User: The target is an HTH marR-type domain-containing protein from Pseudomonadota.

Target sequence: METNDPARLDDMLCFAVYSTGLAFNRLYKRLLDQLGLTYPQYIAILALAQKDGQSVSELGDQLFLESNTLTPLIKRLEAAGLVSRRRDSADERVVRVDLTERGRALLADLQCVPEEVAKAAGITLDQLHAMQDGLAALRTNLRAGE

Starting minibinder: HKGLTPDEKEEAEQQRREMRQYERGMLEMMRQRGFGEEEQQKFRRFFAREMALLEAMVRAADAQ

Computed backbone of the complex, before any changes:
Amino acid sequence: METNDPARLDDMLCFAVYSTGLAFNRLYKRLLDQLGLTYPQYIAILALAQKDGQSVSELGDQLFLESNTLTPLIKRLEAAGLVSRRRDSADERVVRVDLTERGRALLADLQCVPEEVAKAAGITLDQLHAMQDGLAALRTNLRAGE
Amino acid sequence: HKGLTPDEKEEAEQQRREMRQYERGMLEMMRQRGFGEEEQQKFRRFFAREMALLEAMVRAADAQ
């Protein structure tokens, strides 16, 4: 290993994260196309499965999506019958989002996705989850320093 | 149910914009950190290929 070499693209974490992200996008697109979902739709459904009834603002924060991206996404999910929007009972200015019965039924079809991702990445499911945890912690630290 | 819906077209456009923004920022950072021309060209070729893959996927999906 040559410690005095010029900077190399392959040694940069930022490029590794970005290029890996592009590869994951193509993988998820292949897996989710068979289920009729885009990736943003997929993560929105998963977020609601963990905590139903979130406001649009809360979903945006959780998913790292701006309102101008999230609002059309929620409208598309509602048109597909997978979620419903309602005004909060305590504050009618707040719009909350719930999974419908059809949206919850879709979760059974999504159970295979993490295993297929791990298989395609050549790692075990446990390794995938450990990587997810590490990336989540990293993202939290990076955002705290903004 | 053939070709891209308006929503799918908008998502593809958003991905293009985000990729272009990343390209500009990365090249600027590489220049500021003294990356040589060979490494910058390696990045440009990588990025061009990724953009071509996105465009090919969009074209194939739109033709269905």

Every structure and binding effect here is computed rather than measured.

What does E50W do in the binder's second helix?

Reply: Glu50 has no assignable contacts, since the starting design cannot be placed reliably on the target. The variant ranks worse. Its placement is also uncertain, so contacts offer no explanation.

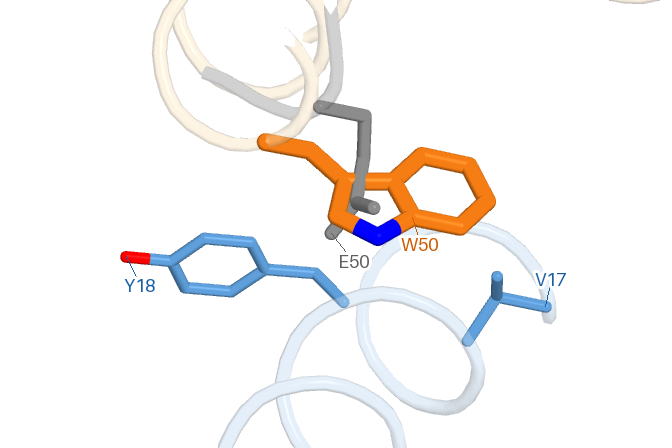
E50W near target Val17 and Tyr18, with the old binder laid onto the new pose, the old side chain gray, the new one orange and target residues blue. Only one of the repeated predictions is pictured each time, with dashes for its possible hydrogen bonds; the text goes by what most predictions agree on, which may be fewer bonds.

User: And K42R, in the same helix?

Reply: The partners of Lys42 are likewise unknown. Arginine ranks lower despite keeping the charge, and the binding mode remains unresolved.

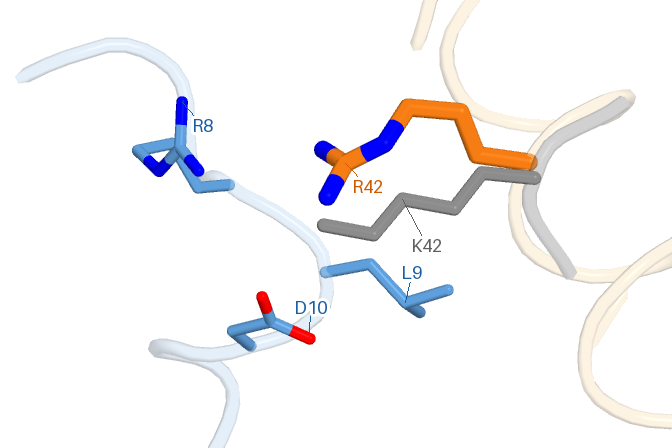
K42R with target Arg8, Leu9 and Asp10.

User: What about Y22F in the first helix?

Reply: Tyr22 has no dependable contacts in the starting design. Removing its hydroxyl ranks worse, again without a trustworthy pose to show why.

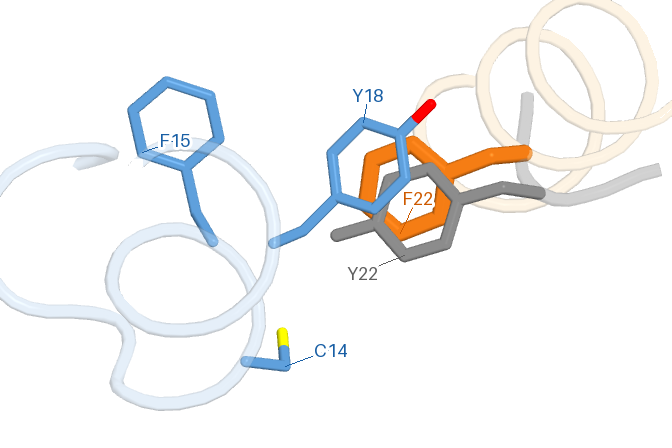
Y22F with target Cys14, Phe15 and Tyr18.

User: How does E8Q fare, early in that helix?

Reply: Glu8 has no defined partner either. This variant ranks far higher and becomes the running best. The binder now has a credible pose, with Gln8 lying against target loop residues Gly36 and Leu37 and hydrogen bonding to the Leu37 backbone. An amide can donate a hydrogen bond where glutamate cannot, and losing the charge may ease repulsion from nearby target Asp33.

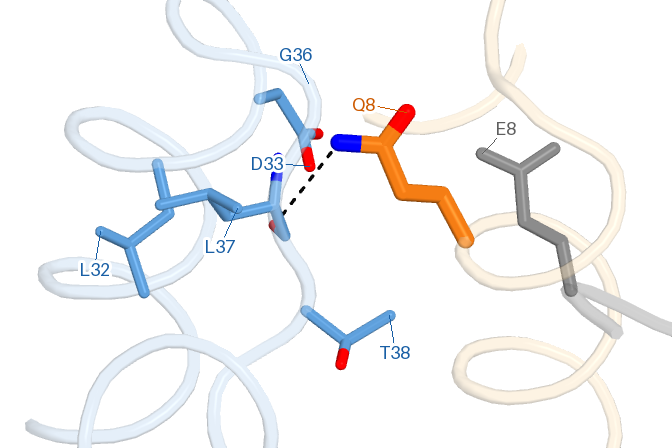
E8Q with target Leu32, Asp33, Gly36, Leu37 and Thr38.

User: With E8Q carried forward, what does K2N do?

Reply: Lys2, in the binder's opening loop, makes no lasting contact with the target. The ranking is about the same. Asn2 finds no partner either, which probably explains the tolerance.

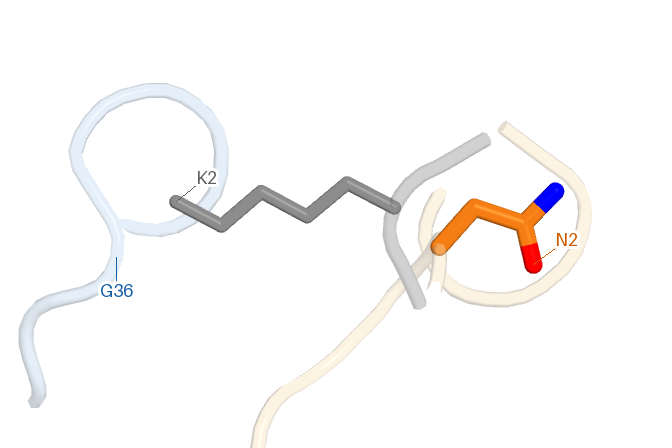
K2N with target Gly36.

User: What happens with Y22F on this background?

Reply: Binder Tyr22 now rests against target Tyr18. Phenylalanine ranks lower than the running best. Its ring still meets Tyr18, so the hydroxyl may contribute something the contacts do not reveal.

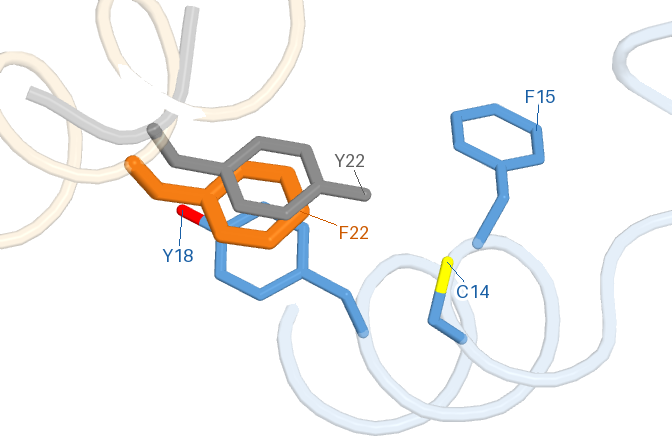
Y22F beside target Cys14, Phe15 and Tyr18.

User: And M57Q, late in the second helix?

Reply: Met57 lies against target Arg26, Lys29 and Arg30. The substitution ranks better, making E8Q+M57Q the running best. Gln57 still touches Arg26 and Lys29 and adds a hydrogen bond to the Arg26 backbone. A polar amide plausibly suits this charged patch better than methionine does.

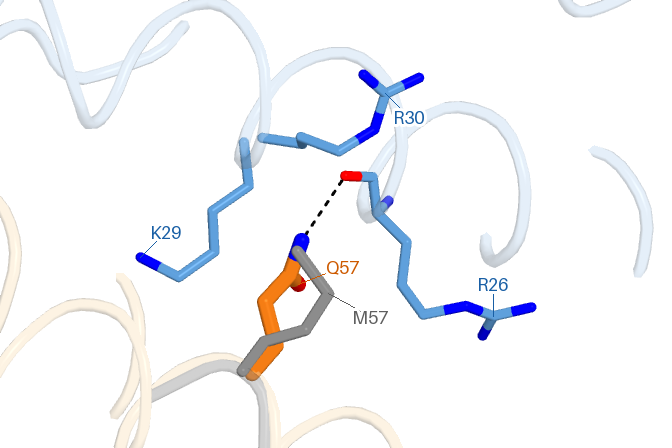
M57Q with target Arg26, Lys29 and Arg30.

User: What does E50R do?

Reply: Glu50 touches target Leu22 and forms a salt bridge with target Arg26. Reversing its charge ranks far worse. The binder no longer has a reliable placement, probably because an attractive pair gives way to two repelling arginines.

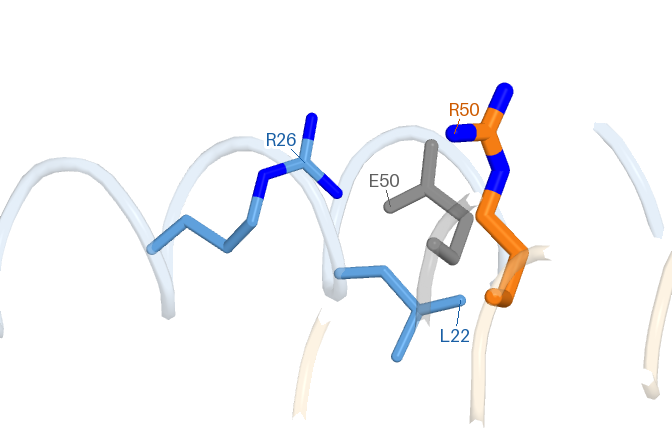
E50R with target Leu22 and Arg26.

User: How about Y22L?

Reply: Tyr22 sets its ring against target Tyr18. With leucine, the design ranks far lower. Leu22 still reaches Tyr18, but contacts shift elsewhere: binder Met30 gains target Leu9, for example, while binder Met26 loses target Met12. Since phenylalanine also falls short, both ring and hydroxyl may help seat the helix.

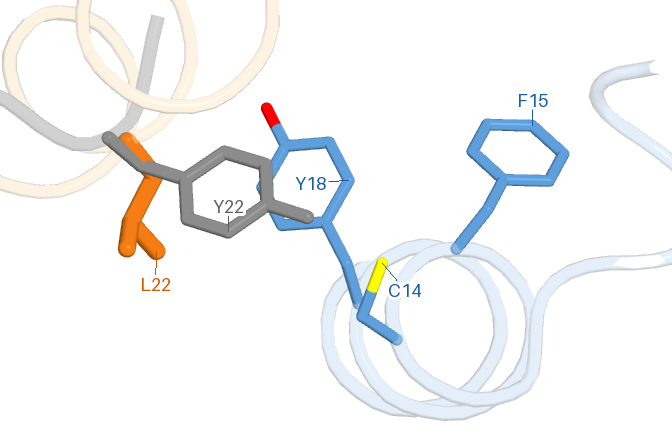
Y22L with target Cys14, Phe15 and Tyr18.

User: And F35L, in the loop between the binder's helices?

Reply: Phe35 contacts target Ala7, Arg8 and Met12. The variant ranks about level with the running best and is not carried forward. Leu35 keeps Ala7 and Arg8 but misses Met12, suggesting that a smaller hydrophobic side chain suffices here.

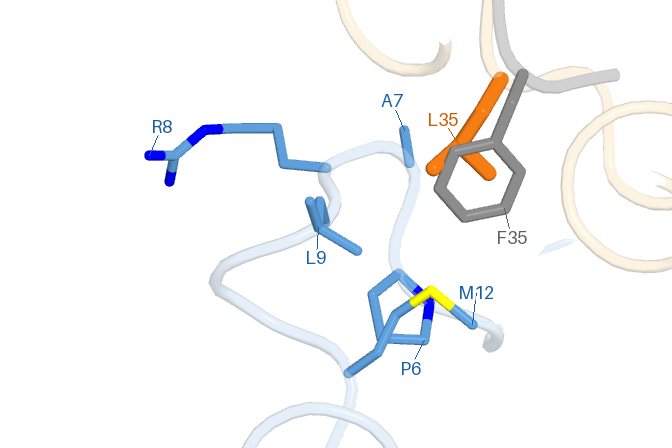
F35L with target Pro6, Ala7, Arg8, Leu9 and Met12.

User: What about M19W in the first helix?

Reply: Met19 sits against target Leu22. Tryptophan ranks far worse. It keeps Leu22 and adds target Asn25, but binder Gln57 loses target Arg26 and Lys29, and binder Glu39 no longer rests on target Arg8. The bulky ring may displace the second helix, at a cost that new contacts do not repay.

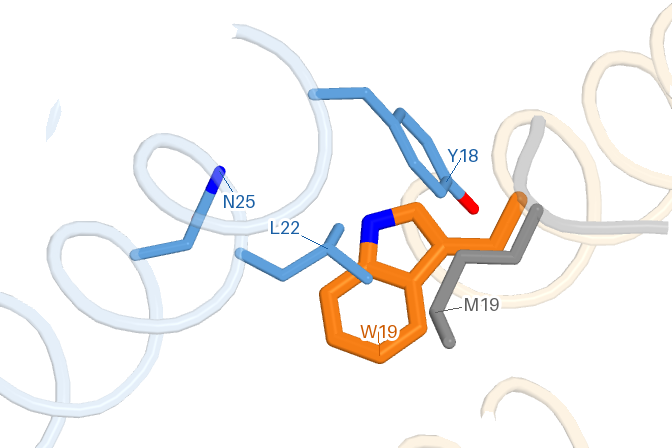
M19W with target Tyr18, Leu22 and Asn25.

User: How does E11K fare in that helix?

Reply: Glu11 touches target Thr38 and hydrogen bonds to the backbone of target Tyr39. The ranking falls far lower, and the pose becomes uncertain. Tyr39 begins a helix, where exposed backbone NH groups generally favor an acidic acceptor, so lysine probably removes an anchor.

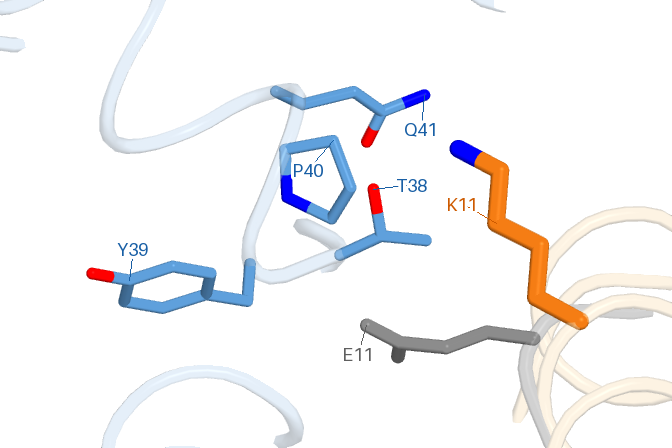
E11K with target Thr38, Tyr39, Pro40 and Gln41, the variant laid onto the earlier design's pose.

User: And M26D, further along it?

Reply: Met26 nestles against target Met12 and Phe15. This variant ranks far worse. Asp26 makes no persistent contact, and binder Met29 and Phe35 also lose target Met12. A short, charged side chain is likely too costly to bury on this hydrophobic patch.

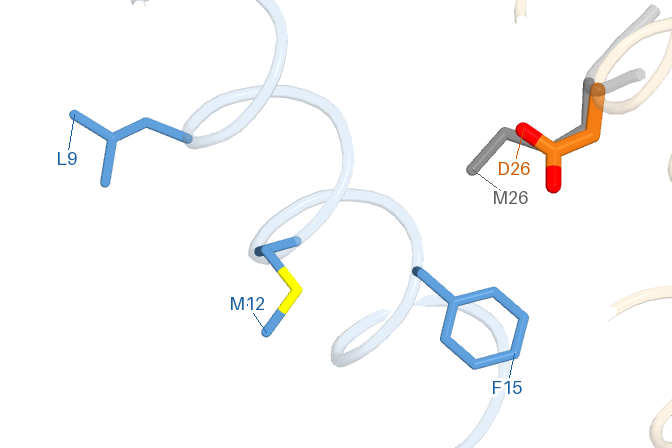
M26D with target Leu9, Met12 and Phe15.

User: What does E39R do in the second helix?

Reply: Glu39 lies against target Arg8 and hydrogen bonds to the backbone of target Leu9. Arginine ranks lower. It forms a salt bridge with target Asp5 but puts positive charge near Arg8, and binder Lys42 loses its salt bridge to target Asp10. Those costs, with the missing backbone bond, seem to outweigh the new pairing.

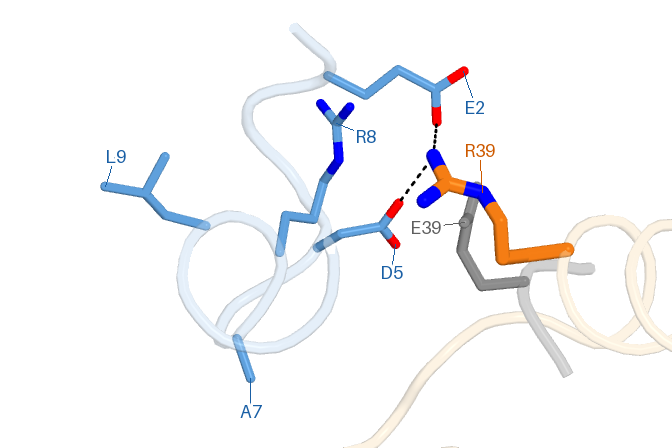
E39R with target Glu2, Asp5, Ala7, Arg8 and Leu9.

User: How about Q15N in the first helix?

Reply: Gln15 only grazes target Leu22 and Asn25. The shorter amide ranks worse. Asn15 holds no contact with the target, so glutamine's extra reach may matter.

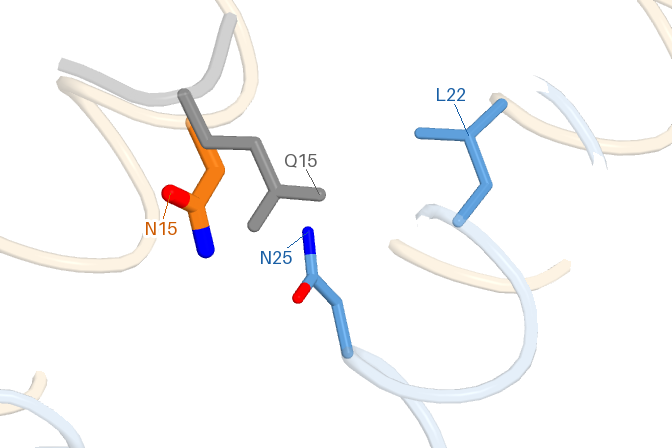
Q15N with target Leu22 and Asn25.

User: And G36P, in the connecting loop?

Reply: Gly36 has no regular partner on the target. Proline ranks higher and joins the running best. Pro36 touches target Pro6, and binder Gln15 now settles against target Asn25. The added nonpolar contact and a stiffer loop may both help.

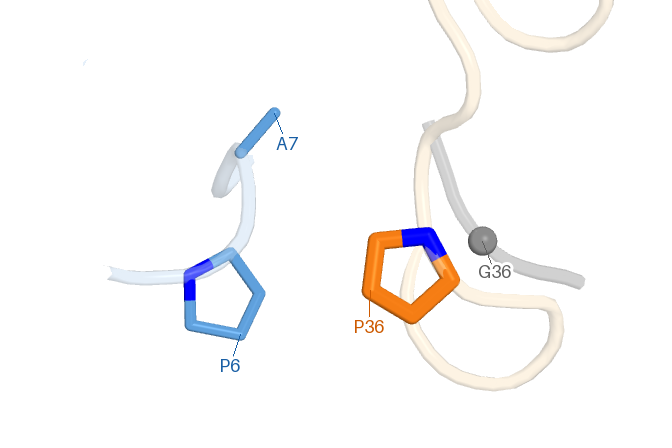
G36P with target Pro6 and Ala7.

User: Which design ranks best overall?

Reply: E8Q+M57Q+G36P does, ranking far better than the start, with a confidently predicted interface.

Its sequence: HKGLTPDQKEEAEQQRREMRQYERGMLEMMRQRGFPEEEQQKFRRFFAREMALLEAQVRAADAQ

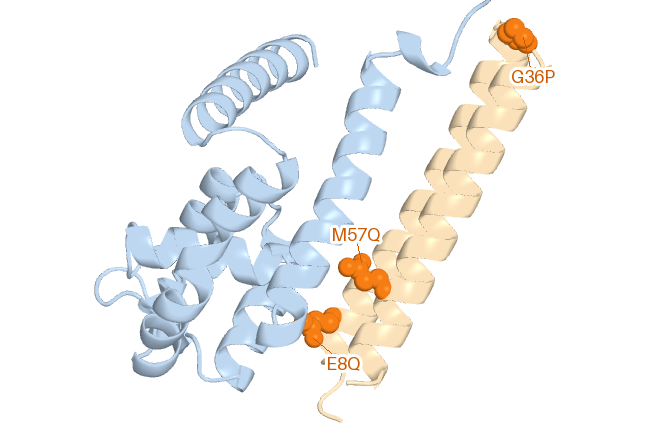
The final complex, with the target pale blue, the binder pale orange and the E8Q+M57Q+G36P side chains as orange spheres.

User: What does this target want from a binder?

Reply: The predictions favor a hydrophobic center flanked by polar anchors. In the center, binder Met19, Tyr22, Met26, Phe43 and Phe46 cover target Leu9, Met12, Phe15, Tyr18 and Leu22, although no variant tests those two binder phenylalanines.

Around it, the models favor side chains that hydrogen bond to the target's backbone: glutamine at binder positions 8 and 57, and glutamate at 11 and 39. Binder Glu50 and Lys42 supply opposite charges to target Arg26 and Asp10. In the binder's connecting loop, proline is favored at 36, while 35 accepts phenylalanine or leucine.

For predicted binding, the changes to avoid in the binder are positive charge at 11, 39 or 50, acidic residues at 8 or 26, tryptophan's bulk at 19, and trimming Tyr22 or Gln15.